Designing a minibinder for a Thermaceae mycothiol acetyltransferase

Our target is mycothiol acetyltransferase from Thermaceae, or possibly one domain of it: MERLYAFPQEANRPLREVLEAAGYDLLHTTYFFVKNPKGLDYPPPKGVRIKKGFPGAGVYRELYRESEEGWALRLKWTDEELEEHFAEPHVHLLVAYQGEEPVGMAEVEVEGNEASVAYIGVVPKARGQGIGRALLAEAARLAEKKGAGLLRVRAHDHETGALELYRNLGFSLEEAVATYAKELRARR

We start from this 64-residue minibinder: MSFSEEEREEMKELRKKLGMNIEIPDEDPDPEEEARLMKKTKDKSDVEALRRFIEIVDAYEERN

Modelled complex:
């Protein structure tokens, strides 16, 4: 059964009411935050190093599968699509390694004055050690090095750890978007 | 079965008018949907355009 998505602004009640009446269900709210990237200096925990570079589609896909929390859109991408994406000059991937094992990553896109963390995740067994904070700090350093004055991040409403991290690091809420889905019926 | 060319074009125009990220069925998959969420959206509160968009989706469901 096929699903359709819609992403109204959270505050847009008229559009949200139309979607709901039409059989779209609210899945979650996504919060977008912004900050000047300067001054985030949180080194990786002992035994962890962060390297910039796409590690190949297989490693990327396994990291993504293990670290994402319910929004698995990149699992539909082919190896070629992943390779083309990470070959773009504005797209950068940071990978955290514990020993030789990749345990987390952050995708940073930088265009002009704006940088965005398109993805950040740490595999469950490596969580709680400050790796996510270190990845975000490295993303901020990359953004600053590339000349961006704004760094954006996002989290779903159920990702309370990420929301706390962003607020504690001084990010300010910029926007909230509601995610709706509708299931298309099977053929009659 | 897919949307007709006319339906697809109308849905694209309605989406532009809305300024909202909303998925058109049977469109080439956009594997960068998470990246689209990082772009700002500026929905224009055009409920009539959204109702028309949904009418087209409903008609698609009825014939499939």
């Amino acid at each position: 059964m096929e699903r359709l998505y819609a992403f109204p602004q959270e505050a847009n009640r008229p559009l949200r009411e139309v979607l709901e009446a039409a059989g779209y269900d609210l899945l979650h709210t996504t919060y977008f935050f912004v900050k000047n990237p300067k001054g985030l200096d949180y080194p990786p925990p002992k035994g962890v190093r962060i390297k910039k570079g796409f590690p190949g589609a297989g490693v990327y896909r396994e990291l993504y599968r293990e670290s994402e929390e319910g929004w698995a859109l990149r699992l539909k991408w082919t190896d070629e699509e992943l390779e083309e994406h990470f070959a773009e000059p504005h797209v950068h991937l940071l990978v955290a390694y514990q020993g030789e094992e990749p345990v987390g990553m952050a995708e940073v896109e930088v265009e002009g004055n704006e940088a965005s963390v398109a993805y950040i995740g740490v595999v469950p067994k490596a969580r709680g050690q400050g790796i996510g904070r270190a990845l975000l700090a490295e993303a901020a350093r990359l953004a600053e090095k590339k000349g961006a004055g704004l760094l954006r991040v996002r989290a779903h409403d159920h990702e309370t750890g990420a929301l706390e991290l962003y607020r504690n690091l001084g990010f300010s809420l910029e926007e909230a978007v509601a995610t709706y889905a509708k299931e298309l019926r099977a053929r009659r | 079965m897919s949307f007709s060319e006319e339906e697809r074009e109308e849905m694209k125009e309605l989406r532009k008018k809305l300024g909202m990220n909303i998925e058109i069925p049977d469109e080439d998959p956009d594997p960068e949907e998470e990246a689209r969420l990082m772009k700002k959206t500026k929905d224009k509160s055009d409920v009539e355009a959204l109702r028309r968009f949904i009418e087209i989706v409903d008609a698609y469901e009825e014939r499939n």

Let's walk around the site. The binder's short strand pairs with the target strand running from Arg3 to Ala6. Its second helix lies across the target's Phe7, Phe32 and Arg154, and its third covers a hydrophobic patch at Leu15, Val18, Leu19 and Ala22 before reaching the target's tail.

Every structure and outcome here is a computer prediction of binding, with nothing measured. Each mutant is made from, and compared with, the best design so far, which we call the baseline. Three-letter names refer to target residues unless I mark them as the binder's.

1. We begin with glutamate 23 to leucine, lysine 40 to glutamate, isoleucine 54 to tyrosine and glutamate 61 to aspartate. The originals, in order, pair with Tyr5, form a salt bridge with Glu174, touch Val18 and Ala22, and bridge to Lys182. This mutant ranks far worse. It has no reliable pose, so we can only suspect broken charge pairs or crowding by the tyrosine.

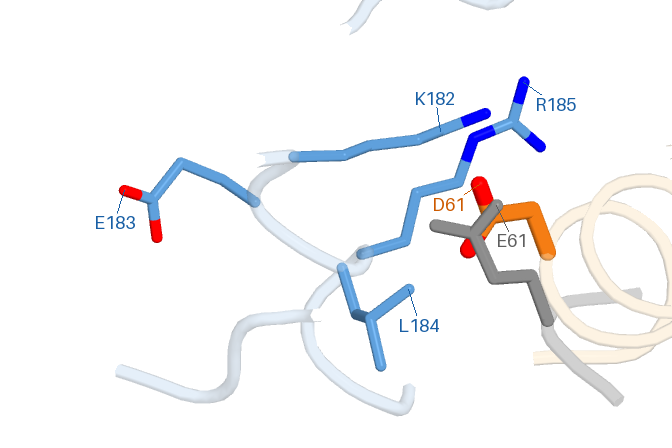
Glutamate 61 to aspartate near Lys182 and Arg185, with the old side chain gray, the new one orange and target residues blue. In every panel, a dashed line is a polar contact in that particular model; the text follows the consensus of the predictions, so the two can differ.

2. Now take proline 29 to leucine, at a loop position with no lasting hold on the target. The mutant comes out far ahead in the prediction and becomes the baseline. The leucine rests against Tyr5 and Phe7. It probably helps by covering those aromatic rings, and removing proline may also free the loop's backbone.

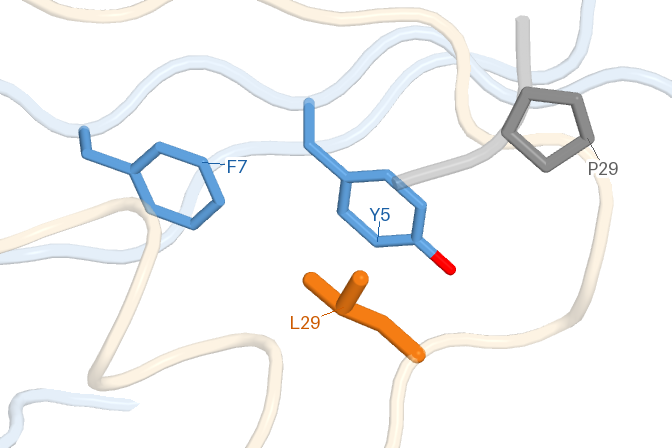
Proline 29 to leucine beside Tyr5 and Phe7, with the old binder laid onto the new pose.

3. Here we combine methionine 20 to glutamine, proline 31 to serine, glutamate 32 to tyrosine and isoleucine 54 to tyrosine. The methionine touches Ala6 through Pro8, the proline Trp71 and His156, and the isoleucine Ala22 and Tyr24, while the glutamate pairs with Arg74. The result falls far behind. No convincing pose emerges, and we cannot tell which edit is responsible.

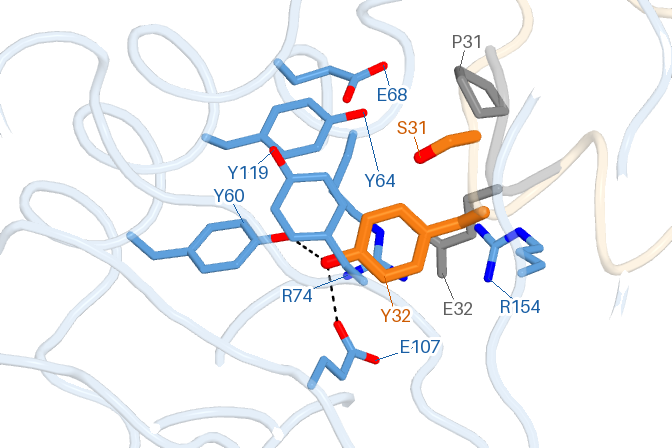
Glutamate 32 to tyrosine and proline 31 to serine, with Tyr64, Arg74 and Arg154.

4. Consider aspartate 43 to histidine, leucine 50 to tyrosine, arginine 51 to leucine and glutamate 61 to leucine. The aspartate hydrogen-bonds to Gln9 and Asn12, the leucine and arginine lie on the hydrophobic patch, and the glutamate holds Lys182 and Arg185. Together the edits rank far worse. The patch stays covered, but positions 43 and 61 largely let go, and binder Asn21 loses its backbone bond to Phe7. Those lost polar anchors are a plausible cause.

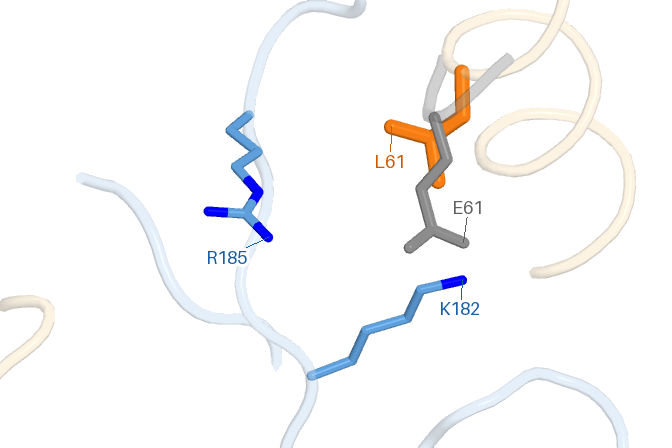
Glutamate 61 to leucine near Lys182 and Arg185, with the old binder superimposed on the new pose.

5. Next come proline 25 to leucine, alanine 35 to tyrosine, methionine 38 to isoleucine and lysine 40 to arginine. The proline touches Tyr5, the alanine Arg154, and the methionine Phe7, Thr30, Phe32 and Val177; the lysine now has no steady partner. This mutant ranks better, and all four edits join the baseline. Binder Leu25 makes a backbone hydrogen bond with Arg3, plausibly using the amide hydrogen that proline lacks. The tyrosine adds Phe32, the isoleucine keeps all but Thr30, and the arginine stays free. Longer strand pairing and aromatic packing may both help, but we cannot separate them.

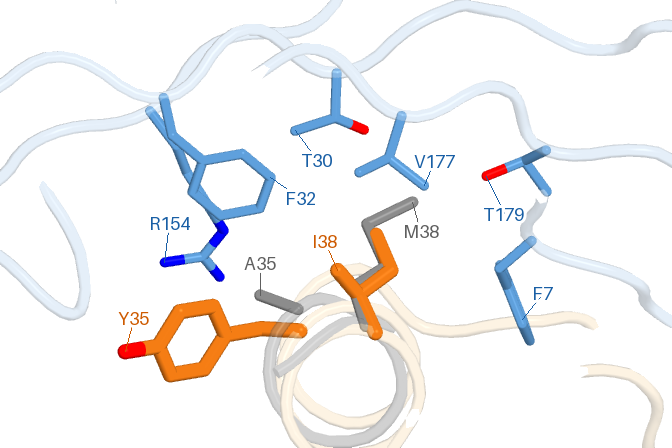
Methionine 38 to isoleucine and alanine 35 to tyrosine among Phe7, Phe32, Arg154 and Val177.

6. We try isoleucine 24 to asparagine, aspartate 30 to histidine, isoleucine 54 to leucine and glutamate 61 to aspartate. These positions meet, respectively, Glu2 and Leu4, the backbone of Ala72 and Leu73, Ala22 and Tyr24, and Leu184 and Arg185. The prediction puts this mutant far behind. Positions 54 and 61 actually gain contacts, but the histidine drops the bonds to the target backbone, and the asparagine sets a polar group against Leu4. Those costs may outweigh the gains.

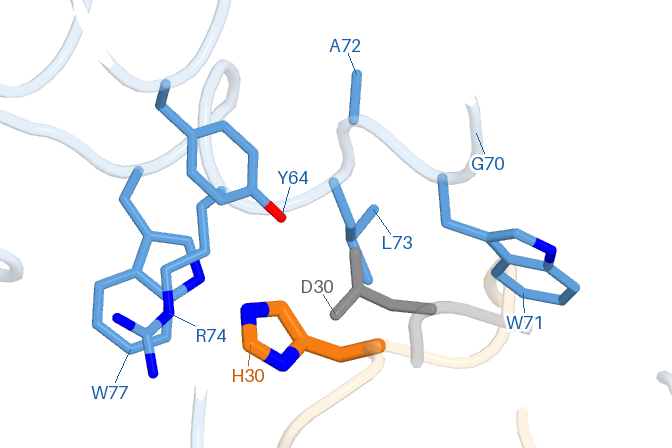
Aspartate 30 to histidine beside Ala72, Leu73 and Arg74.

7. What about aspartate 30 to tyrosine alone? Recall that the aspartate hydrogen-bonds to the backbone of Ala72 and Leu73. The mutant ranks worse. The tyrosine turns toward Tyr5 and Phe7 and bonds to His28 and Thr179. Like histidine, it gives up the backbone bonds, which suggests that a small acceptor suits this spot better than a ring.

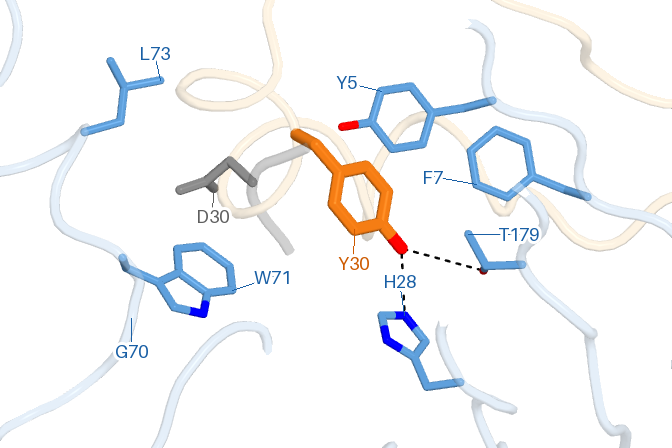
Aspartate 30 to tyrosine, with Tyr5, Phe7, His28, Leu73 and Thr179.

8. Asparagine 21 to tyrosine changes a residue that bonds to the Phe7 backbone through both its main chain and its side chain. This one comes out behind. The tyrosine leans on Phe7, but the hydrogen bonds are gone, and ring contact seems a poor substitute.

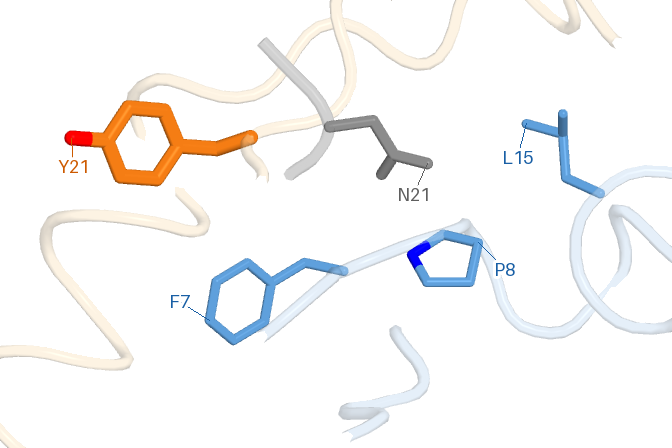
Asparagine 21 to tyrosine near Phe7, Pro8 and Leu15.

9. Now we have aspartate 26 to histidine, glutamate 34 to tryptophan, tyrosine 60 to valine and asparagine 64 to aspartate. The glutamate hydrogen-bonds to His28, His156 and Thr179, while the others meet Glu2, Leu184 and Arg187 in turn. The combination ranks worse. The tryptophan lies against Tyr5, Phe7 and Trp71, the valine loses Leu184, and positions 26 and 64 keep their partners. Dismantling the glutamate's polar network is one likely cost.

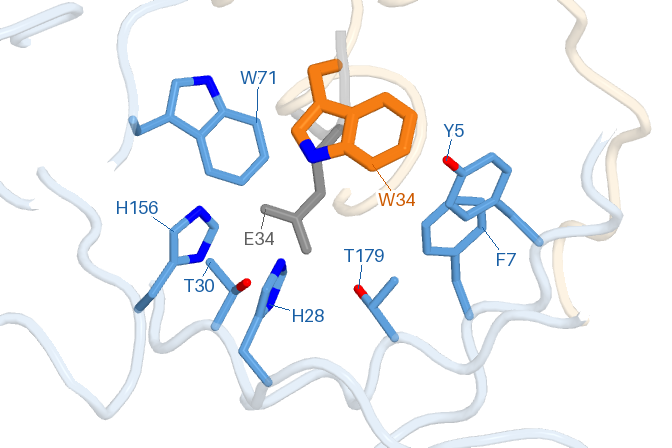
Glutamate 34 to tryptophan among Tyr5, Phe7, His28, Trp71, His156 and Thr179.

10. Glutamate 27 to glycine edits a residue whose side chain pairs with Lys76 and whose backbone bonds to Tyr5. The ranking is essentially unchanged, so the baseline keeps its glutamate. Glycine retains the Tyr5 bond and adds a backbone bond with Met1. Either the salt bridge matters little or the new bond offsets its loss.

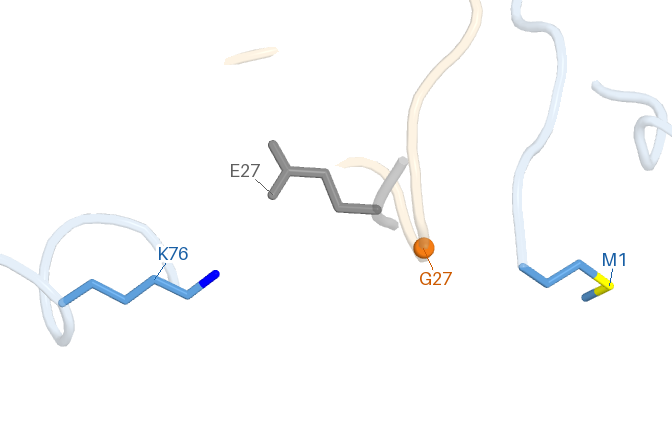
Glutamate 27 to glycine, with Met1 and Lys76.

11. Take aspartate 26 to phenylalanine, proline 31 to tyrosine, arginine 36 to leucine and leucine 37 to proline. Beforehand, the aspartate touches Glu2, the proline Gly70 and Trp71, and the leucine Phe7; the arginine is unengaged. This mutant lands far behind. The pose shifts, the tyrosine only grazes Leu73, and position 36 meets Phe7 in place of 37. A proline inside the second helix may well distort it, though that edit is not isolated.

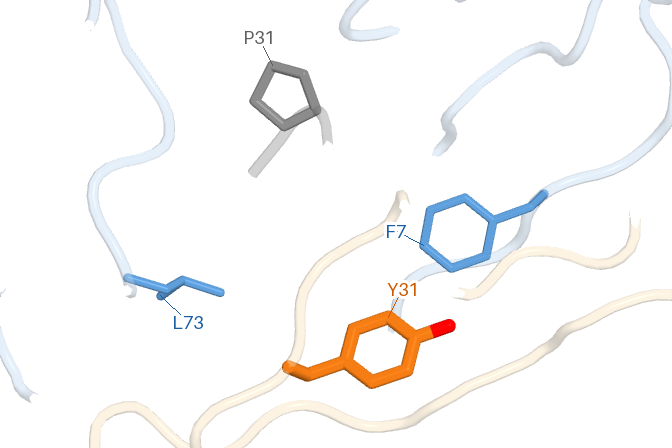
Proline 31 to tyrosine, with Phe7 and Leu73 and the old binder overlaid on the new pose.

12. With glutamate 32 to alanine, we change a residue that lies against Leu73 and forms a salt bridge with Arg74. It ranks worse. Alanine merely brushes the nearby target residues, so the glutamate's reach and charge probably both count.

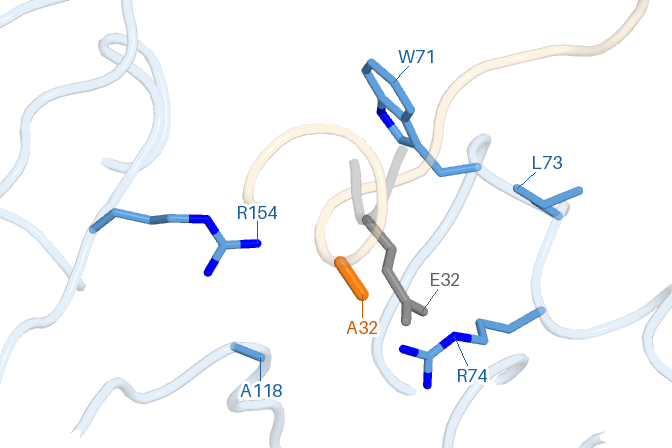
Glutamate 32 to alanine near Leu73, Arg74 and Arg154.

13. Here the edits are glutamate 23 to arginine, glutamate 27 to glutamine, leucine 29 to glutamate and proline 31 to alanine. In order, the originals pair with Tyr5, bridge to Lys76, cover Tyr5 and Phe7, and touch Gly70 and Trp71. The mutant comes out behind in the prediction. Strand pairing at 23 survives, the glutamine moves to Met1 and Arg3, and the alanine keeps Trp71, but position 29 disengages. Given what leucine gains there on its own, that loss is my main suspect.

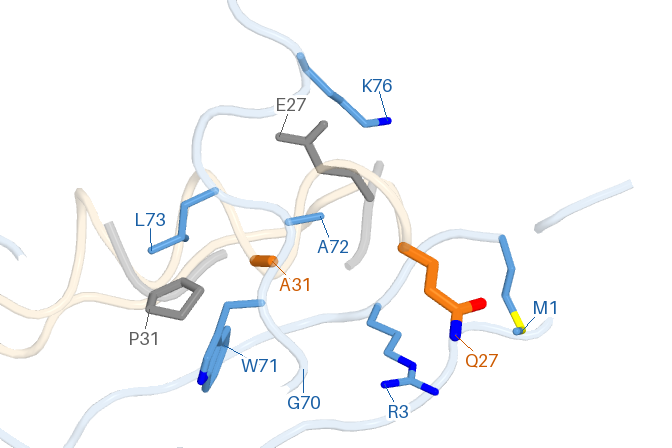
Glutamate 27 to glutamine and proline 31 to alanine, with Met1, Arg3, Trp71 and Lys76.

14. Aspartate 26 to leucine replaces a loop residue resting against Glu2. The prediction ranks it worse. Leucine still touches Glu2, while binder Ile22 loses Tyr24 and binder Tyr60 loses Leu184. The local contacts don't explain this result.

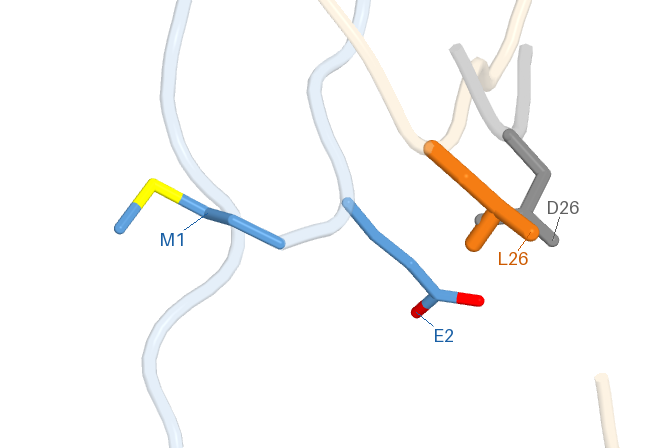
Aspartate 26 to leucine beside Met1 and Glu2.

15. We turn to aspartate 26 to glutamate, leucine 37 to phenylalanine, valine 47 to methionine and arginine 51 to leucine. The old residues touch Glu2, Phe7, Pro14 and Val18, respectively. This mutant ranks far worse. The methionine spreads onto Leu15 and Val18, and positions 37 and 51 keep their partners, but the glutamate leaves Glu2 and binder Asn21 loses its main-chain bond to Phe7. Bulkier side chains may be nudging the binder out of place.

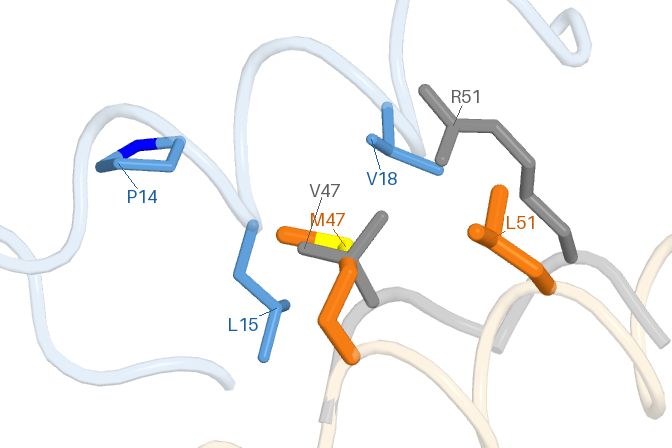
Valine 47 to methionine and arginine 51 to leucine over Pro14, Leu15 and Val18.

The best design overall is mutant 5, which ranks far better than the start. It carries proline 25 to leucine, proline 29 to leucine, alanine 35 to tyrosine, methionine 38 to isoleucine and lysine 40 to arginine.

Here is its sequence: MSFSEEEREEMKELRKKLGMNIEILDEDLDPEEEYRLIKRTKDKSDVEALRRFIEIVDAYEERN

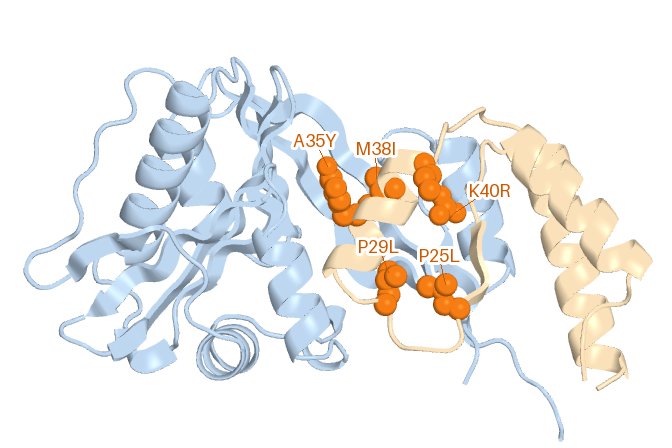
The whole final complex, target pale blue and binder pale orange, with side chains that differ from the start as orange spheres.

So what does this target want? The predictions most clearly favor a hydrophobic side chain, here leucine, at binder position 29 over Tyr5 and Phe7. They also favor, as a group, a backbone free to pair with Arg3 at 25, an aromatic at 35 and a branched hydrophobe at 38 beside Phe32. Binder Val47, Leu50 and Ile54 cover the hydrophobic patch, and no combination that enlarges them comes out ahead.

Around that core, the predictions favor keeping the binder's polar residues: Asn21 and Asp30 for the target backbone, Glu32 for Arg74 and, for unclear reasons, Asp26. Combined edits hint at the same for binder Glu34, Asp43 and Glu61. Avoid trading these for rings or greasy side chains, and be wary of charge at 29 or proline within the second helix. In these predictions, extra contact seldom makes up for a well-placed hydrogen bond.